A methionine beside a helical phenylalanine marks this site on an HPt domain-containing protein from Achromobacter, with several arginines nearby. The structures and effects on binding described here came from computational prediction, and none was measured.

Target: MSQTTLPGDEPLPTRSARHEQRLRMLTDLTSADPCRIRTLANAFTRANDQDLLQLRTLHADQQRTGLSLLAHRIKGAAQMTGDAQLGTLCAELERICSDPTQDAHALDACVWRLESALEEFGDSFRQIAQGA

Starting minibinder, 91 residues: MELEKIEDEILPEVLKEIKDIFKAFKKRGISKKDIFEFLIRLIEQLVEEQVSDKFKEGGYDDPESEDEIEKLKKKLRKELIFKLFNLIKKD

Structure prediction before any mutation:
């Protein structure tokens, strides 16, 4: 029962499937060069670690404008890496941050889900960098 | 330490990555605006990674070099962003 489905009845990819997708993407971008794969994977990991830190900081301060801008930035990375789940969470956070009728509870729930997704995203690229 | 030599090794490699990524994402139909925003962030991290690798490789762990290394990172980021802007503009 661990996998949430999207409203269109398509199941969300598994953690293993998302990892495979990220590895395929890096392999395509680098023509399978192990050094280039490691370099890009480390760069994705560094960017993600900064996003996580910023997410946590802005969330603690309940800075809706900052959270919305951060969500927009992360959505760009999600689009580039083909991560539909991450993209959906970022779009939801943007919507909540721009809607004054959405309370702190709705914001907290969305941020916690995004935080969990970013932790998995970063761990995935970190593993790729270590395996390259 | 020859920072100019390190720059000459890093700049072409990162630029090649940027061009390859731009072409791949354009082929996937991603907007130039979204590609630009993503690549700006990626340039920052690629410069950090590549400079760190060269610093480790060459044994440049000398504290007196720290300011010059930060100047190199800034120069590389500025140059690469300029080249990215020109790449987007020409397309």
């Amino acid at each position: 029962m661990s996998q949430t489905t999207l409203p269109g009845d398509e199941p969300l990819p598994t953690r293993s499937a998302r990892h495979e997708q990220r590895l395929r993407m890096l392999t395509d971008l680098t023509s399978a060069d192990p050094c280039r794969i490691r370099t890009l994977a480390n760069a994705f990991t560094r960017a993600n670690d900064q996003d996580l830190l910023q997410l946590r900081t802005l969330h603690a301060d309940q800075q809706r404008t900052g959270l919305s801008l951060l969500a927009h930035r992360i959505k760009g990375a999600a689009q580039m890496t083909g991560d539909a789940q991450l993209g959906t969470l970022c779009a939801e956070l943007e919507r909540i941050c721009s809607d004054p009728t959405q309370d702190a509870h709705a914001l907290d729930a969305c941020v916690w889900r995004l935080e969990s997704a970013l932790e998995e995203f970063g761990d995935s690229f970190r593993q790729i960098a270590q395996g390259a | 330490m020859e920072l100019e030599k390190i720059e000459d090794e890093i700049l072409p490699e990162v630029l090649k990555e940027i061009k390859d990524i731009f072409k791949a994402f354009k082929k996937r139909g991603i907007s130039k605006k979204d590609i630009f925003e993503f690549l700006i962030r990626l340039i920052e991290q690629l410069v950090e990674e590549q400079v760190s690798d060269k610093f480790k490789e060459g044994g440049y762990d000398d504290p007196e070099s720290e300011d010059e290394i930060e100047k190199l990172k800034k120069k590389l980021r500025k140059e690469l962003i300029f080249k990215l802007f020109n790449l987007i503009k020409k397309d």

The binder's first helix lay against target L29, R36 and L40. Its second crossed the target helix bearing F44 and R46, and binder F25, I30 and F38 gathered around target M80. Each variant was built on, and compared with, the working design, meaning the best so far.

## Variant 1

The binder bearing I21K+R41Q+E49V was predicted to engage the target far less tightly than the working design. No reliable pose emerged. Binder I21 had touched target L29 and L40, while binder R41 and E49 had formed salt bridges with target D51 and R46. A lysine among leucines was plausibly costly, but the swaps were not separated.

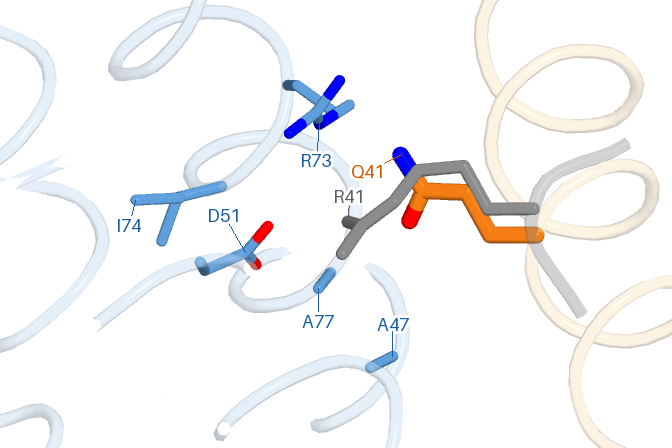
R41Q near target D51 and R73, with the variant laid onto the earlier pose, the old side chain gray, the new one orange and target residues blue. These views use one predicted model apiece and draw its polar contacts as dashes; the discussion ignores those that don't recur across predictions.

## Variant 2

F38V was a large predicted regression. Binder F38 had nestled against target F44, A77 and M80, whereas the valine version could not be placed with confidence. Valine was probably too short to fill this hydrophobic patch.

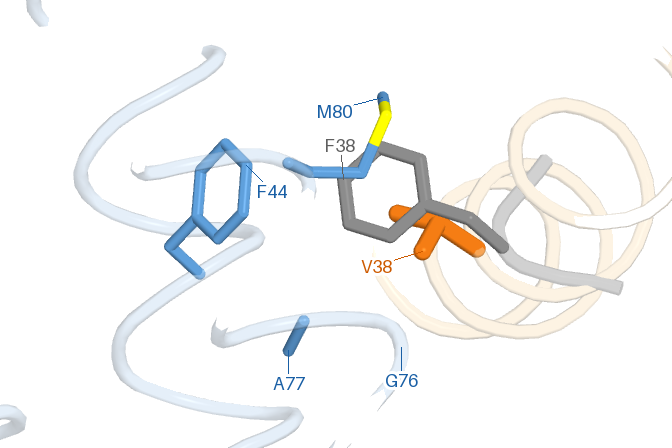
F38V beside target F44, A77 and M80.

## Variant 3

When R41N was modeled, the complex was essentially unaffected. Binder R41 had paired with target D51 and hydrogen-bonded to the backbone of target R73, close to that residue's positive charge. Asparagine only grazed target A47 and R73, while binder L42 gained contact with target F44. Relief from repulsion may have offset the lost bonds.

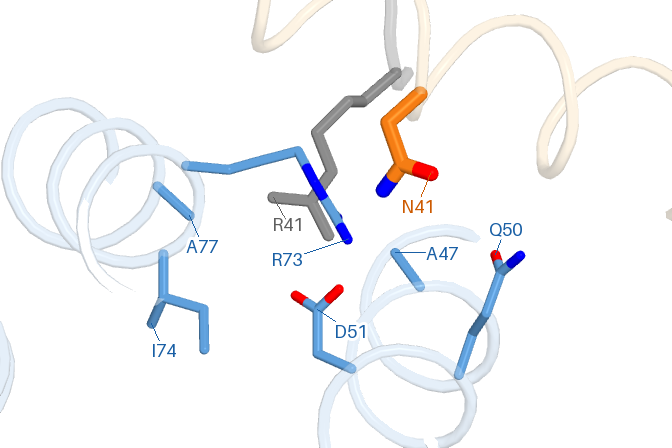
R41N near target A47, D51 and R73.

## Variant 4

With F25L+E37M+E49R, the binder was expected to hold the target much more weakly. Its pose became uncertain. Binder F25 had touched target M80, and binder E37 had hydrogen-bonded to target H72. E49R put a positive charge where glutamate had paired with target R46, a possible source of repulsion that was not tested alone.

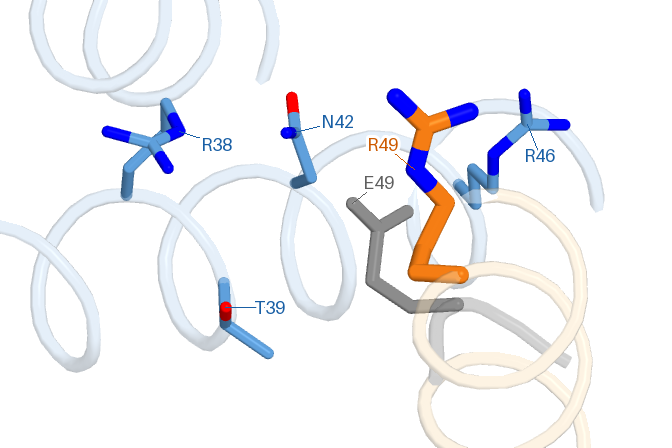
E49R near target N42 and R46.

## Variant 5

E17W+D34Y+F38Y brought no real change in predicted binding. Binder W17 traded a salt bridge with target R36 for packing against R36 and T39. Binder Y34 rested on target G76 and Q79, where aspartate had made little contact. Binder Y38 kept the phenylalanine's partners, suggesting that either aromatic ring could fill the patch. The swaps were not kept.

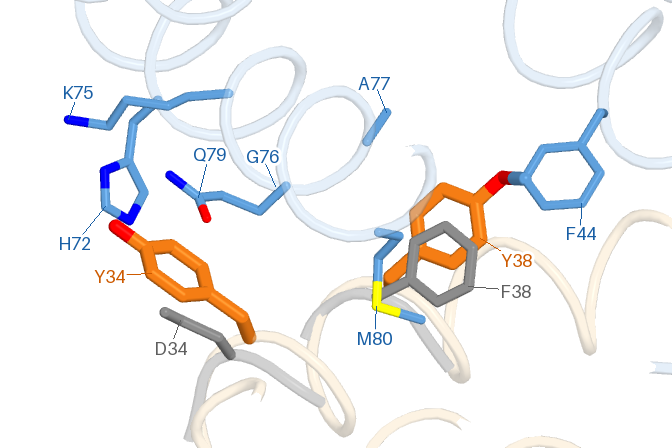
F38Y and D34Y among target F44, G76, A77, Q79 and M80.

## Variant 6

Modeling F25Y+L42W+Q45M strongly destabilized the complex. No dependable pose remained. Binder L42 had only brushed target L40 and A43, and binder Q45 had lain across target A43, R46 and A47, hydrogen-bonding to Q50. Tryptophan may have crowded the helices, though either other swap could have contributed.

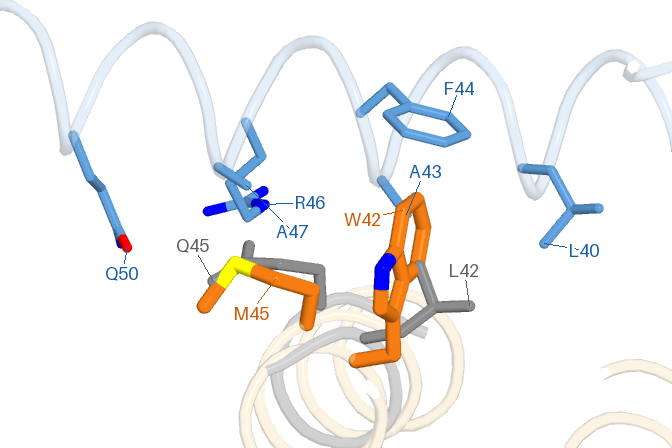
Q45M and L42W facing target L40, A43, F44 and R46.

## Variant 7

The Q45D binder was predicted to engage less tightly than the working design. Aspartate formed a salt bridge with target R46 but gave up glutamine's packing and hydrogen bond. The pose shifted, separating binder F38 from target A77 and binder L46 from target A43. The new charge pair apparently did not pay for the rearrangement.

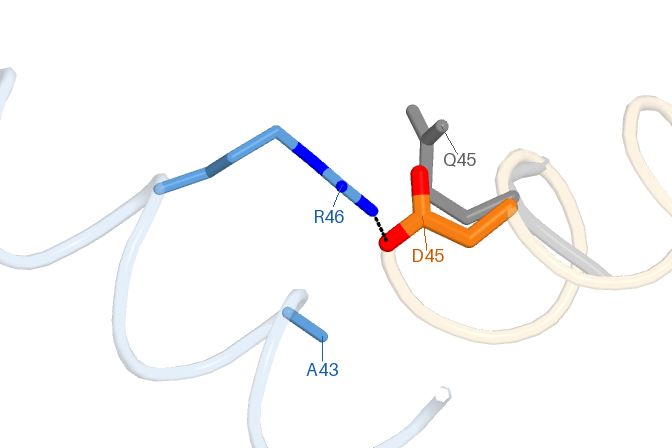
Q45D near target A43 and R46, with the old binder laid onto the new pose.

## Variant 8

R41K was a computed step backward. Lysine retained the charge that had paired with target D51, yet gave no trustworthy pose. Since asparagine had been tolerated here, loss of arginine's contacts did not explain the result.

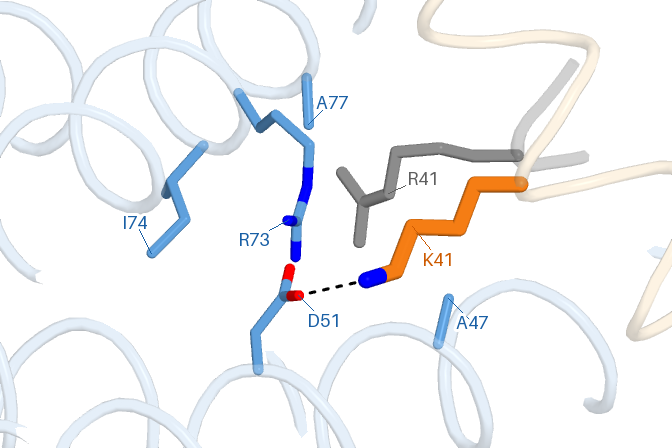
R41K near target D51 and R73.

## Variant 9

Q45T left the modeled complex about as stable as before. Threonine still packed against target A43 and R46, although the hydrogen bond to target Q50 was gone and neighboring contacts reshuffled. Set beside Q45D, this suggested that neutral packing mattered more here than that bond.

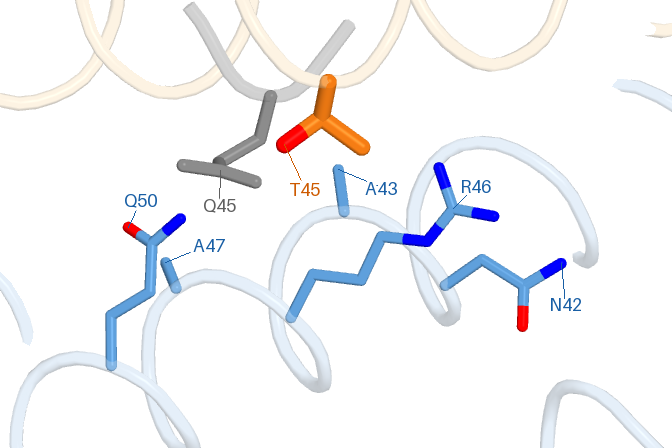
Q45T beside target A43, R46 and Q50.

## Variant 10

The binder carrying F25D+E48I+E49Y was expected to bind far more weakly. It had no convincing pose. The swaps removed both binder glutamates beside target R46 and put a carboxylate where a ring had met target M80. Burying that charge was a plausible but unisolated cause.

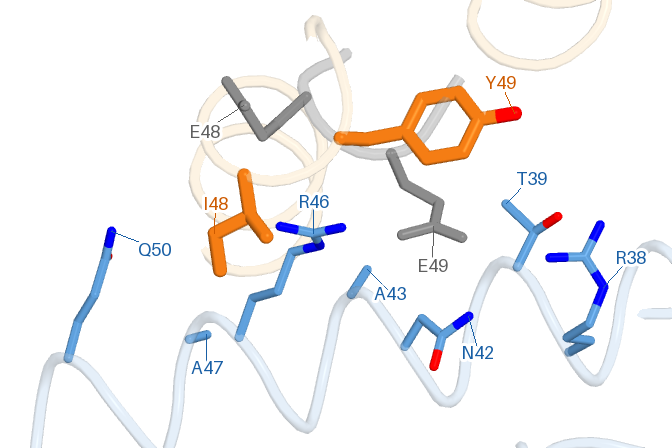
E49Y and E48I near target N42 and R46, with the variant laid onto the earlier pose.

## Variant 11

E17W+E37R+E48W made little predicted difference. Binder W17 again lay on target R36 and T39, and binder W48 packed against target R46 as glutamate had. Binder R37 found no steady partner, so the former hydrogen bond to target H72 appeared dispensable. The starting sequence remained the working design.

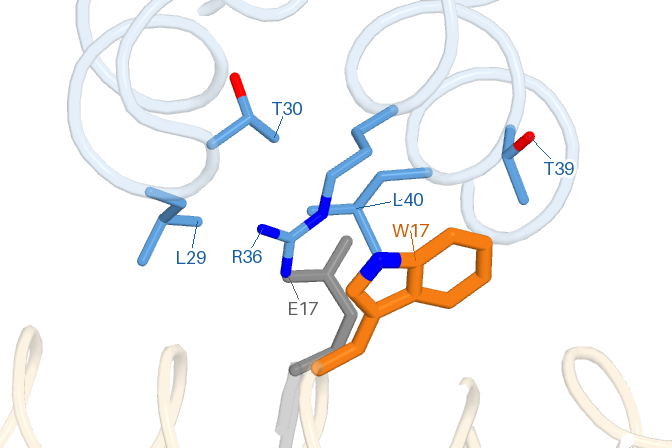
E17W beside target R36 and T39.

## Variant 12

When K16D+E17L+A24K was modeled, the complex was greatly stabilized. K16D removed a positive charge near target R36, and binder L17 packed against that arginine in place of a salt bridge. Binder A24 had scarcely reached target L29, but lysine lay along target D28 and L29 and hydrogen-bonded to S31.

Elsewhere, binder R28 paired with target D28, binder F25 reached target L29, and binder F38 reached target T81. Less repulsion and broader packing probably both helped, although no single swap could be credited. All three entered the working design.

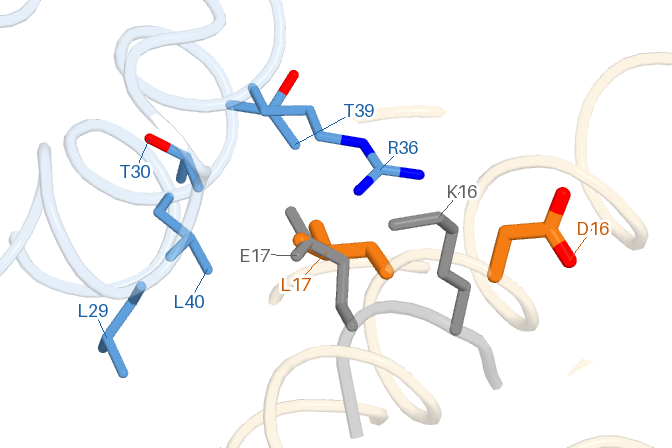
E17L and K16D near target R36, T39 and L40.

## Variant 13

The L17P+R28Y+Q50I binder was predicted to grip much less tightly than the working design. Binder P17 nearly lost touch with target R36, and binder Y28 had no stable partner in place of the salt bridge to target D28. Binder I50 gained packing on target T39, while binder F38 left target T81. Proline may also have disturbed the first helix.

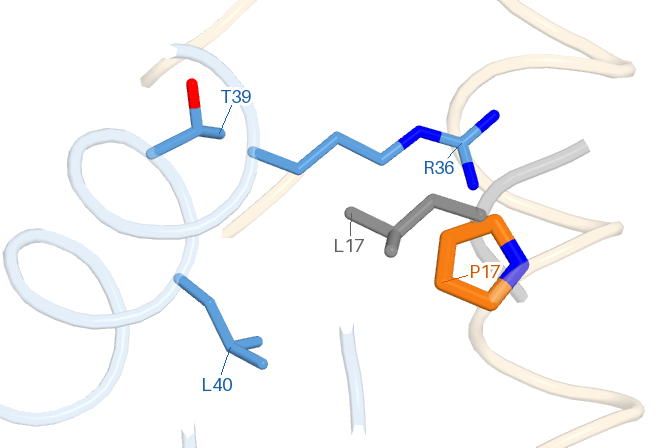
L17P near target R36, T39 and L40.

## Variant 14

E49L was a predicted improvement. Glutamate had touched target N42 and formed a salt bridge with R46, whereas leucine packed against target N42, A43 and R46. Binder Q45 also gained a hydrogen bond to target R46. An uncharged side chain may have been easier to bury at this edge. The swap was carried forward.

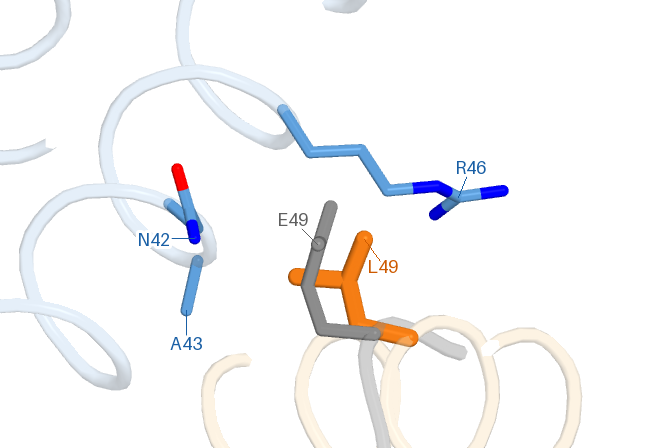
E49L beside target N42, A43 and R46.

## Variant 15

Modeling L17I+F25L+L42F destabilized the complex. Binder I17 kept contact with target R36 but lost L40. Binder L25 retained target L29 and M80, and binder F42 added target A43 to L40 and F44. Binder K24 slipped off target D28, and binder F38 off T81. The changed shapes may have fitted less well, despite a new salt bridge from binder D16 to target R36.

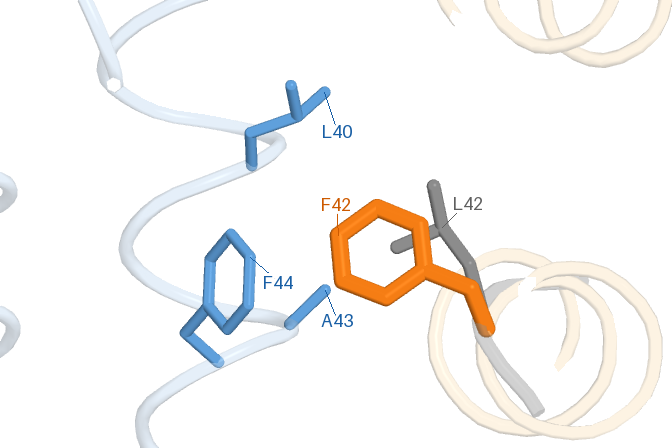
L42F facing target L40, A43 and F44.

## Variant 16

With Y60K, the binder was expected to engage about as tightly as the working design. Neither side chain at this loop position made lasting contact with the target, which probably explained the indifference. Binder L42 lost contact with target F44 at no evident cost, and the swap was not kept.

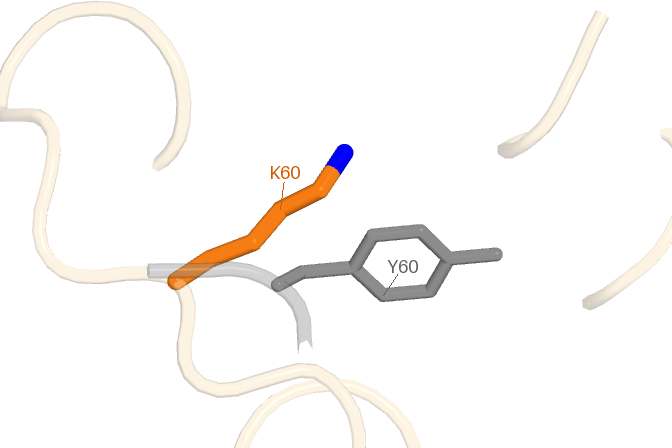
Y60K, with no target residue close enough to be drawn.

## Variant 17

L49N produced no appreciable change in computed binding. Asparagine replaced leucine's packing with a hydrogen bond to the backbone of target N42. The earlier gain therefore seemed to owe more to removing glutamate than to hydrophobicity itself. Leucine stayed.

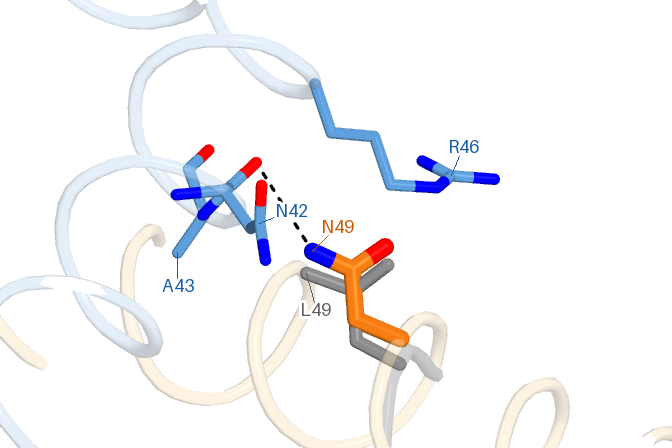
L49N beside target N42, A43 and R46.

## What the target wants

The best design overall carried K16D+E17L+A24K+E49L. It had a confidently modeled interface and was predicted to bind far better than the start.

Final sequence: MELEKIEDEILPEVLDLIKDIFKKFKKRGISKKDIFEFLIRLIEQLVELQVSDKFKEGGYDDPESEDEIEKLKKKLRKELIFKLFNLIKKD

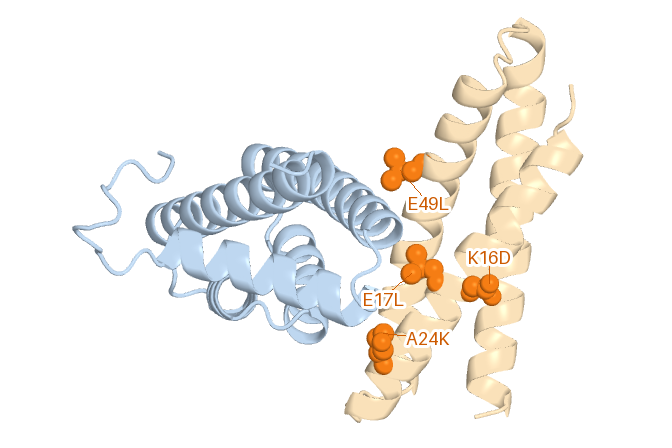
The whole final complex, with the target pale blue, the binder pale orange and side chains that differ from the start as orange spheres.

The predictions favored a hydrophobic center, with an aromatic ring at binder position 38 against target F44, A77 and M80. Binder I21, F25, I30 and L42 extended that surface over target L29, L40, F44 and M80, though their roles were not tested singly. On the first helix, the favored combination was D16 and L17 near target R36, with K24 reaching target D28, L29 and S31. Binder D20 retained a salt bridge to target R36.

Along the target's N42 to A47 stretch, the predictions preferred neutral side chains: glutamine or threonine at binder position 45, and leucine or asparagine at 49. Binder position 41 accepted arginine or asparagine.

The swaps most clearly disfavored were valine at binder position 38, lysine at 41 and aspartate at 45. Charges at 21 or 25, proline at 17 and bulky rings at 42 were suspect, but appeared only alongside other swaps. A salt bridge to a target arginine was not in itself a sign of better predicted binding.